Nanobody mutations against a Klebsiella diguanylate cyclase domain

The target, from a Klebsiella pneumoniae diguanylate cyclase domain-containing protein: LLLNEAGPGSCFAIAVFDLDRFKAVNDTLGHQIGDRLLERVADRLRSLLGDAGLCGRLGGDEFAIVLSHAVDGERVHAVAQRVIAGLSQPYAVDHHTLYIGATCP

The starting nanobody (VHH): QVQLVESGGGLVRTGGSLRLSCAASGSTFGDYVMKWYRQAPGLQREWIATIFPDGFTMYASSVEGRFTGSRENEETVYLYLNNLEPEDTAVYYCEVNSITTFKPYWGQGTQVTVSS

Predicted complex (target, then binder):
Amino acid sequence: LLLNEAGPGSCFAIAVFDLDRFKAVNDTLGHQIGDRLLERVADRLRSLLGDAGLCGRLGGDEFAIVLSHAVDGERVHAVAQRVIAGLSQPYAVDHHTLYIGATCP
Amino acid sequence: QVQLVESGGGLVRTGGSLRLSCAASGSTFGDYVMKWYRQAPGLQREWIATIFPDGFTMYASSVEGRFTGSRENEETVYLYLNNLEPEDTAVYYCEVNSITTFKPYWGQGTQVTVSS
């Protein structure tokens, strides 16, 4: 993955997302459920972006996207907001329906 | 389980316009992200647009300003193709991805042919 800053005229932008309350999922439901949740988050993030950008997990409950289209600040913010909304939709893991949010610093 | 049907393709002259539609049916469709792709003969499938549940749309640079995506409801999206050029000739596909099950669904495609 490319690691770089966003700025006027940049060819790409990077946004980083943390999952809210992920530790609570592990503490309450165990690491197997937590790991499956992370897989579902990764798949959802990939589904949201498709070919519009690159995405990956940075580690733990952190994920990143790299946008090569719509790289001005307003468009990056708009995309990040939609990514947060999508990642915040409920997850079905085994017999659980999990609600977890995402934050973009 | 989700079925997608694209329609609206056809033959138009350079400078013309078309409206493509993608209708989806299935038991759970509410928060899907819907996408448009196209594939010209002998080329790789090219991403065109992504339409989020609230209607916000991202476009590939090759079509920005000429194509407009919109979302009518949870089951139907449109792609308005304006100022068409011969290079836009392709089969246009819609894809949906469930944000809960991770399974992509594709339609059969609709042919767009732009003549000079």

Numbering runs sequentially along each chain, without an antibody numbering scheme. The site spans two helical stretches of the target, roughly R40 to L49 and R75 to G86, plus loop residues including D51, A52, H69, Q89 and P90. Every structure and change in binding described here is a computed prediction, not an experimental observation. Each trial mutates the binder and is compared with the parent sequence, meaning the best design up to that point.

Trial 1. D54E lengthens a CDR2 aspartate that forms a salt bridge with target R82. The variant scores below the parent sequence and is dropped. It has no reliable predicted pose, so there are no new contacts to read. Since the charge is unchanged, the likely problem is geometry: an extra methylene may carry the carboxylate past its best position.

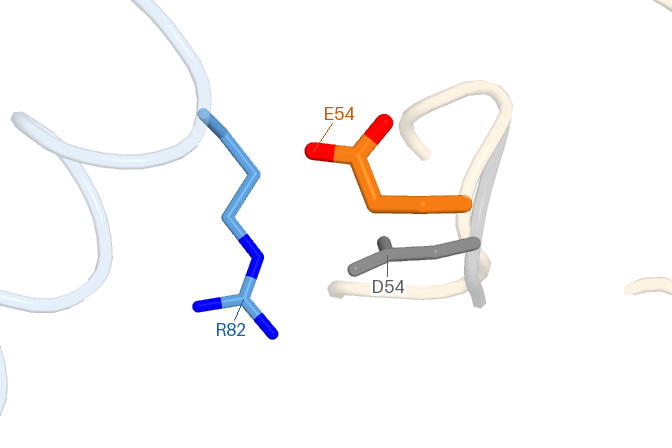
D54E overlaid on the parent's pose near R82, with the old side chain gray, the new one orange and the target's residues blue. Here and below, any dashes link polar atoms that lie close in one sampled model; the text goes by what most predictions agree on, which may be fewer bonds.

Trial 2. F52Q replaces a CDR2 ring that lies against target R82 with a polar amide. This scores below the parent sequence, and the model cannot place the binder with confidence. An aromatic face suits both the aliphatic stem and the flat guanidinium of an arginine, and glutamine is probably a poor substitute for that surface.

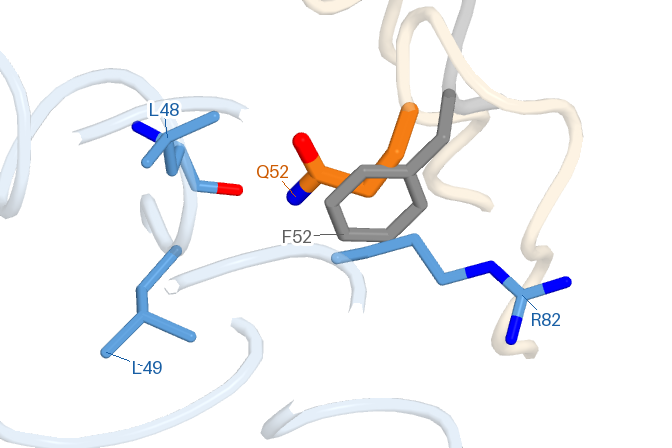
F52Q overlaid on the parent's pose, with target L48, L49 and R82.

Trial 3. F56W enlarges the CDR2 aromatic that rests on target A78, V79 and R82. The mutant scores above the parent sequence and takes its place. Tryptophan touches the same residues, while framework S61 gains a backbone hydrogen bond to target H69. The broader ring may cover this face of the helix more fully, though the contacts alone do not establish that.

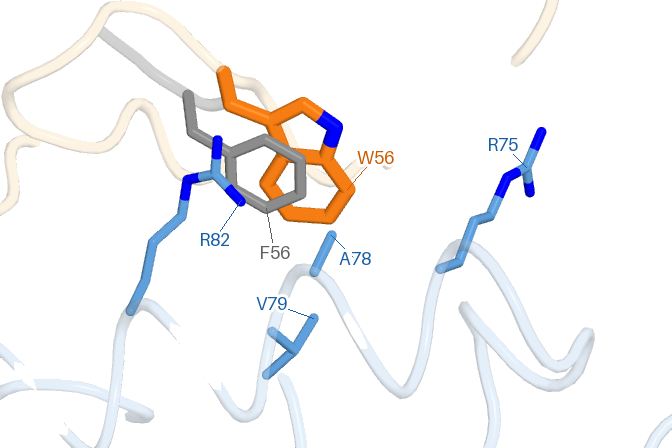
F56W beside target R75, A78, V79 and R82.

Trial 4. F52E swaps the ring next to target R82 for a negative charge. It scores far below the parent sequence, with no dependable pose. An acid beside an arginine looks attractive on paper, but binder D54 already pairs with R82. Glutamate presumably loses the ring's packing, as glutamine does, and adds a charge that is costly to bury.

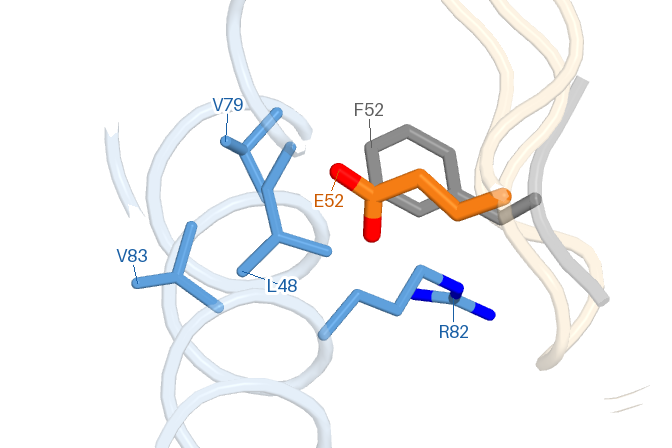
F52E overlaid on the parent's pose, with target L48, V79, R82 and V83.

Trial 5. V33I and D54Q come together. V33, in CDR1, only grazes target L48, and D54 holds the salt bridge to R82. The pair scores far below the parent sequence and yields no convincing complex. Losing the charge at 54 is a plausible cause, but the bulkier residue at 33 could also contribute.

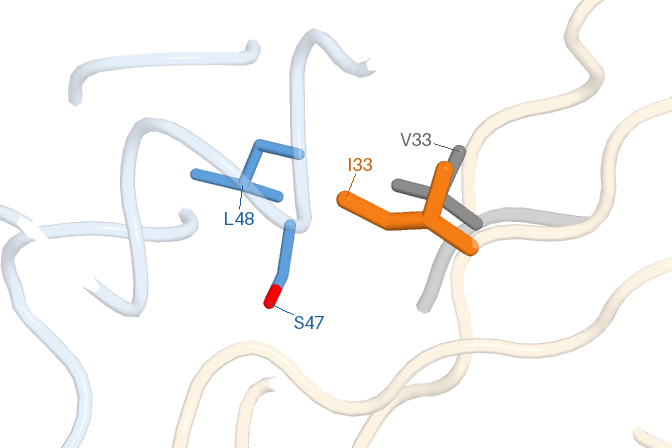
V33I overlaid on the parent's pose, near target S47 and L48.

Trial 6. Y32F removes the hydroxyl from a CDR1 tyrosine that has no consistent contact with the target. The result is about level with the parent sequence, which is retained. Phenylalanine makes no lasting contact either, so the hydroxyl appears to matter little to this interface.

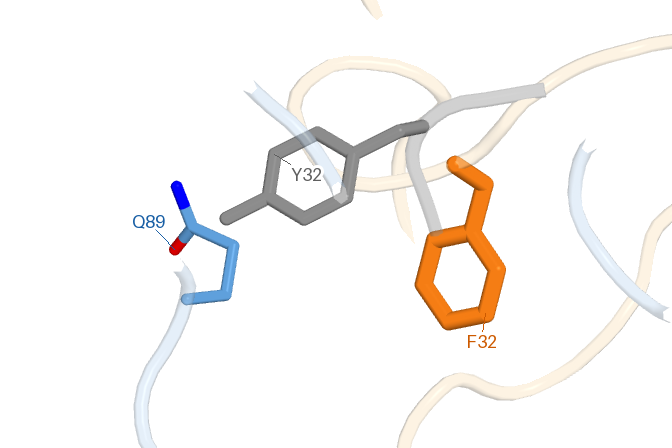
Y32F with target Q89.

Trial 7. K35N shortens the CDR1 lysine that hydrogen bonds to the backbone of target S47. Its score falls far below that of the parent sequence, and the binding pose becomes uncertain. S47 lies near the end of a helix, where exposed carbonyls welcome a positively charged donor. Asparagine can donate a hydrogen bond too, but it is neutral and probably too short to reach.

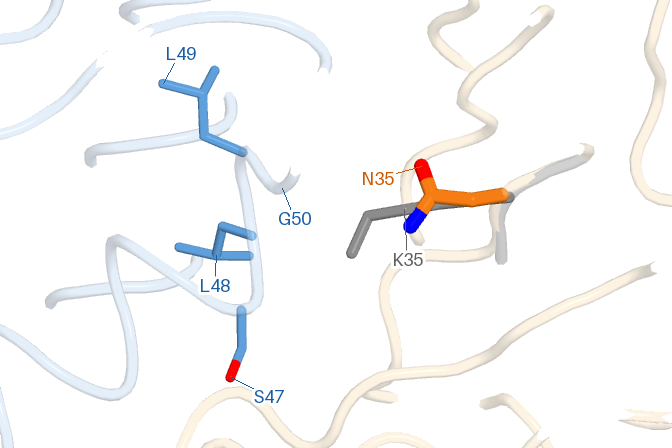
K35N overlaid on the parent's pose, with target S47, L48, L49 and G50.

Trial 8. V33F puts a ring where the binder lightly brushes target L48, and D54I replaces the partner of target R82 with a branched hydrocarbon. Together they score far below the parent sequence, without a trustworthy pose. Isoleucine cannot form the salt bridge and phenylalanine may crowd the interface, but this trial cannot separate those effects.

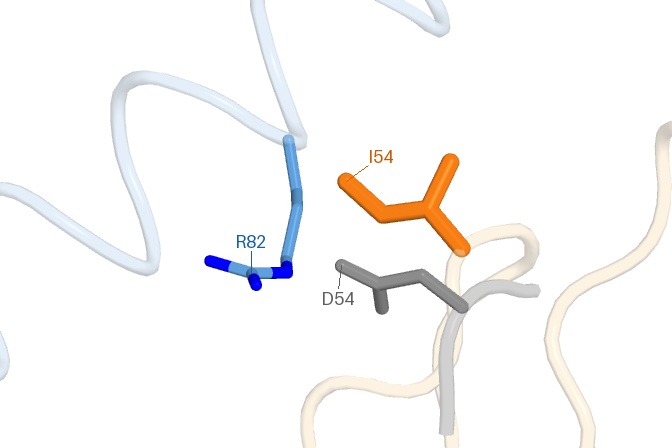
D54I overlaid on the parent's pose, next to target R82.

Trial 9. D54E and W56Y alter both the acid paired with target R82 and the ring covering A78, V79 and R82. The double mutant scores far below the parent sequence, and no clear docking emerges. D54E is already unfavorable alone in trial 1, making it the natural suspect, although changing two neighbors of the same arginine may compound the damage.

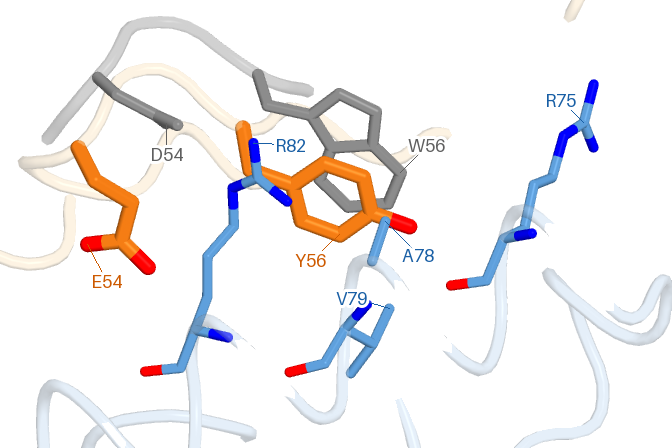
W56Y and D54E overlaid on the parent's pose, with target R75, A78, V79 and R82.

Trial 10. I99V trims a methyl group from CDR3. In the current parent, I99 sits against target R44 and Q89 and hydrogen bonds to R44 through its backbone. Valine scores below the parent sequence. The backbone bond survives, but the packing against both residues disappears, suggesting that isoleucine's extra reach is useful.

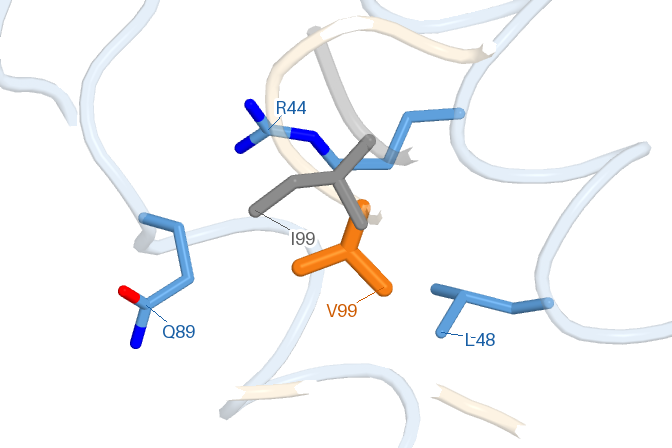
I99V among target R44, L48 and Q89.

Trial 11. W56Y now appears alone, changing the ring over target A78, V79 and R82. It scores about even with the parent sequence, so tryptophan stays. Tyrosine keeps A78 and R82 and gives up V79 at no evident cost. Both rings extend farther than the original phenylalanine and carry a polar group, either of which might help here. The result also points to D54E, alone or in combination, as the trouble in trial 9.

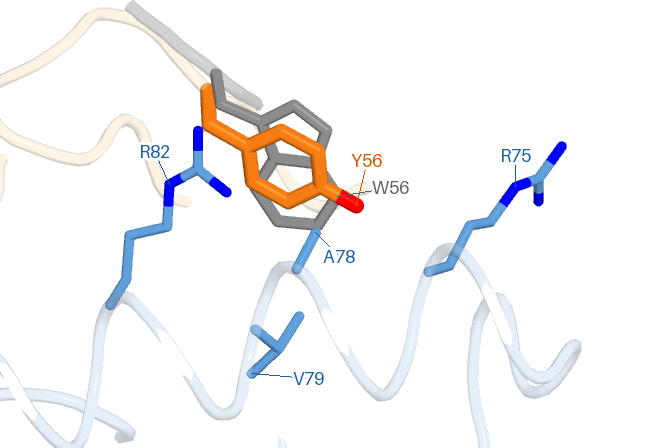
W56Y beside target R75, A78, V79 and R82.

Trial 12. F102E puts an acid in place of the CDR3 ring that leans on target R40, D43 and R44. This one scores above the parent sequence and is carried forward. E102 forms salt bridges with R40 and R44 while touching D43, R44 and S47. Elsewhere, binder I99 reaches G86, and T100 gains a backbone hydrogen bond to R40 and contact with P90, although framework Y37 loses its hydrogen bond to D51. Charge pairing probably suits these arginines, a helical turn apart, better than a ring does.

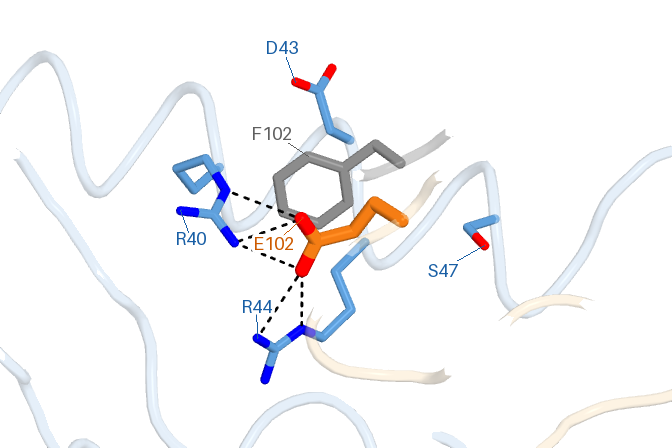
F102E with target R40, D43, R44 and S47.

Trial 13. D54L exchanges the aspartate bridging to target R82 for a nonpolar side chain of similar shape. Leucine scores far below the parent sequence and leaves the pose unresolved. With no second mutation involved, this is the cleanest evidence that the carboxylate matters. Taken with D54E, it suggests that position 54 needs both the charge and the short length.

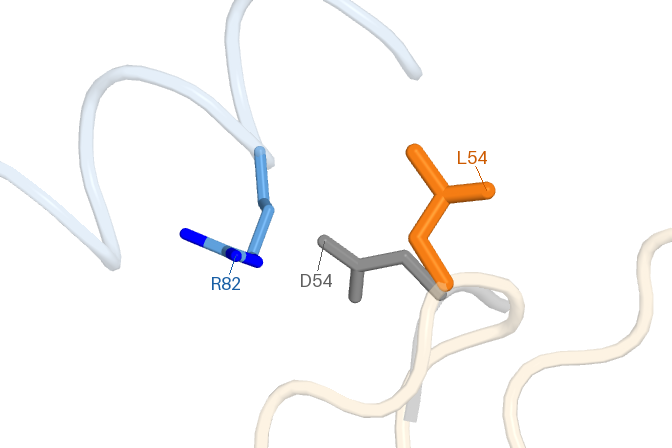
D54L overlaid on the parent's pose, next to target R82.

Trial 14. I99V returns in the E102 background, where I99 contacts target R44, L48, G86 and Q89 and retains its backbone bond to R44. Again it scores below the parent sequence. Valine keeps everything except L48, while binder Y37 loses touch with D51 and E102 with S47. The lost contacts differ from those in trial 10, but both results suggest that valine underfills the space.

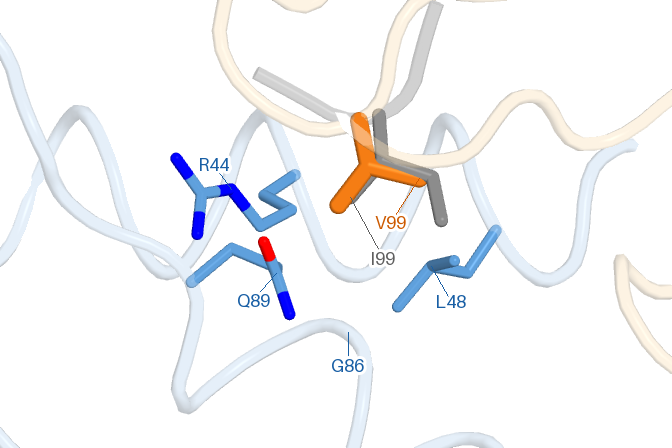
I99V among target R44, L48, G86 and Q89.

Trial 15. I99F places a larger hydrophobe in the same niche between target R44, L48, G86 and Q89. The score comes in below the parent sequence. Phenylalanine keeps the backbone bond and most of the packing but loses G86. Binder E102 ends up close to the like-charged D43, Y37 loses D51, and both W47 and S61 lose their contacts with H69. The rigid ring seems to nudge the whole binder out of position.

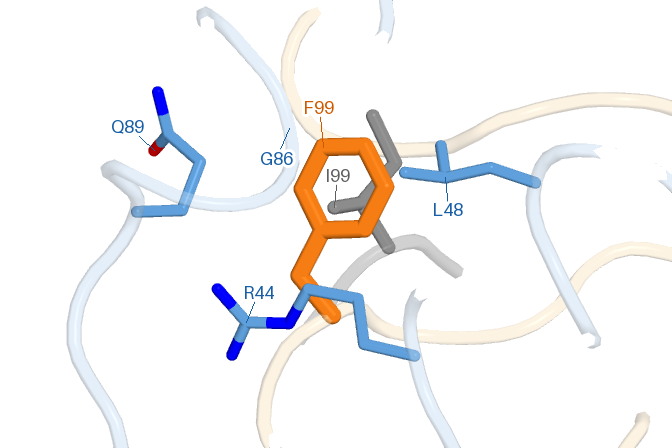
I99F among target R44, L48, G86 and Q89.

Trial 16. I99R introduces a long, positive side chain where isoleucine nestles against target R44, L48, G86 and Q89. It scores far below the parent sequence, and the model settles on no credible arrangement. Repulsion from R44 could contribute, as could forcing a bulky charged group against L48.

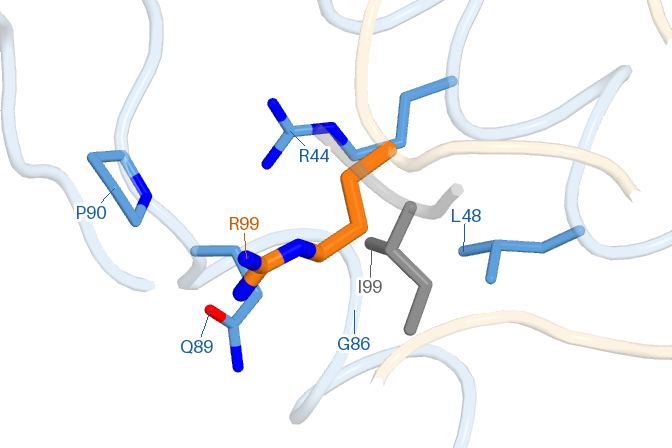
I99R overlaid on the parent's pose, with target R44, L48, G86, Q89 and P90.

Trial 17. I99D puts the opposite charge at that position, again replacing the isoleucine beside target R44 and L48. Aspartate also scores far below the parent sequence, with no reliable pose. Since both charges fare worse than either hydrophobic replacement, the spot most likely calls for nonpolar packing, despite the nearby arginine.

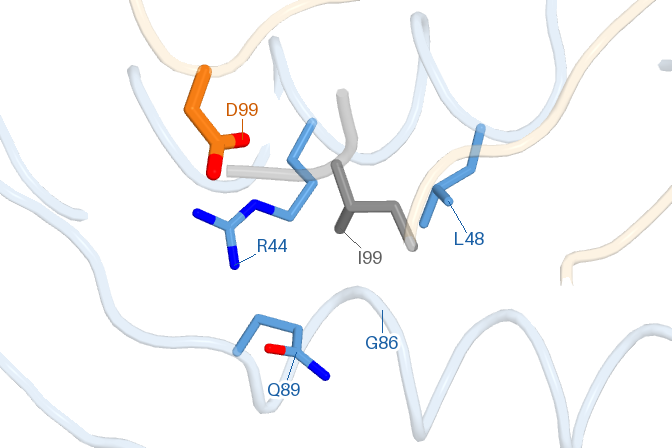
I99D overlaid on the parent's pose, with target R44, L48, G86 and Q89.

Trial 18. M58L and T100V are made together. M58, in CDR2, touches target A52 and V79, while T100, in CDR3, touches P90 and hydrogen bonds to R40 through its backbone. The combination scores above the parent sequence, and both mutations are kept. L58 retains only V79. V100 keeps threonine's contacts and adds a backbone hydrogen bond to R44. A methyl in place of a hydroxyl may suit P90, and leucine is less flexible than methionine, but neither mutation can be credited individually.

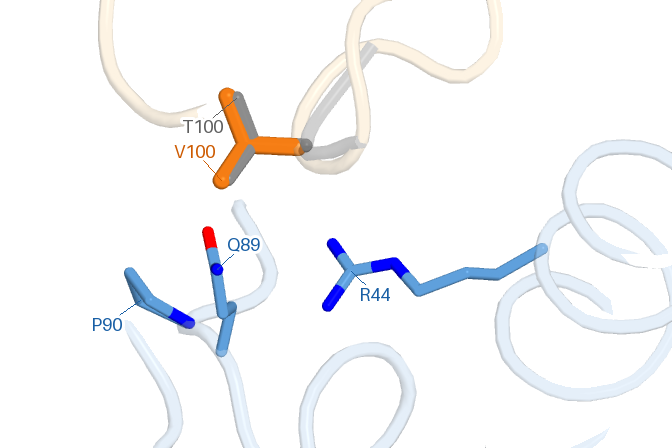
T100V with target R44, Q89 and P90.

Trial 19. D31T changes a CDR1 aspartate that hydrogen bonds to target Q89, and F52Y adds a hydroxyl to the ring against R82. The pair scores below the parent sequence and is set aside. T31 makes no persistent contact, whereas Y52 stays on R82 and gains a hydrogen bond to the L48 backbone. Binder Y37 regains its hydrogen bond to D51, but S61 loses one to H69, V100 loses P90 and E102 loses S47. These losses may outweigh the new bonds, though which mutation is responsible remains open.

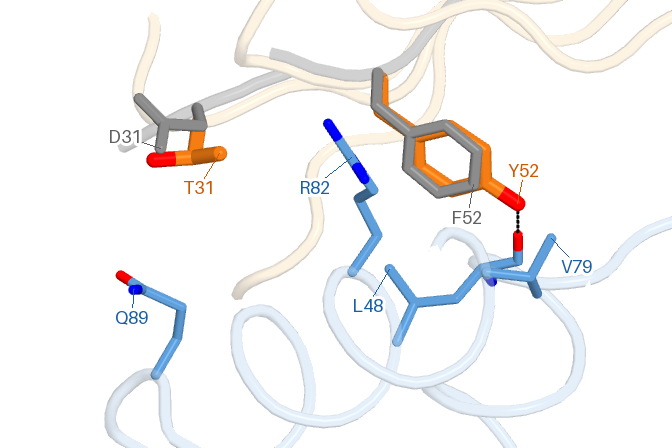
F52Y and D31T with target L48, V79, R82 and Q89.

The best design overall is the one from trial 18, carrying F56W, M58L, T100V and F102E. It scores far above the starting nanobody, and its predicted interface is moderately confident.

Its sequence: QVQLVESGGGLVRTGGSLRLSCAASGSTFGDYVMKWYRQAPGLQREWIATIFPDGWTLYASSVEGRFTGSRENEETVYLYLNNLEPEDTAVYYCEVNSIVTEKPYWGQGTQVTVSS

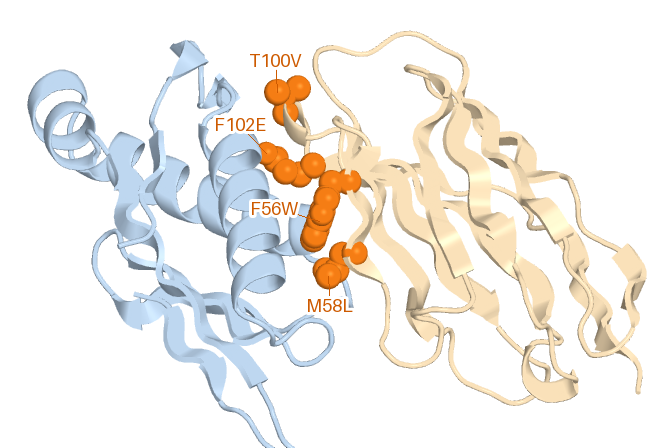
The final complex, with the target pale blue, the binder pale orange and the side chains that differ from the start as orange spheres.

The predictions favor a binder that meets this target's arginines with well-placed acids and nonpolar surfaces. Around target R82, that means aspartate at binder position 54, a ring at 52 (phenylalanine is the best supported), and tryptophan or tyrosine at 56. Target R40 and R44 favor glutamate over phenylalanine at 102, and also hydrogen bond to the CDR3 backbone. Isoleucine fits best at 99, between target R44, L48, G86 and Q89, and lysine at 35 supplies the hydrogen bond to the S47 backbone. L58 and V100 are favored as a pair. The framework contacts from W47 and E64 persist from start to finish, but no trial tests them.

The predictions argue against lengthening or neutralizing D54, replacing the ring at 52 with glutamine or glutamate, shortening K35 to asparagine, and making 99 smaller, aromatic or charged. A nearby arginine is not reason enough to add an acid: the modelled interface improves with one at 102 and suffers badly with one at 52 or 99, where packing appears to matter more.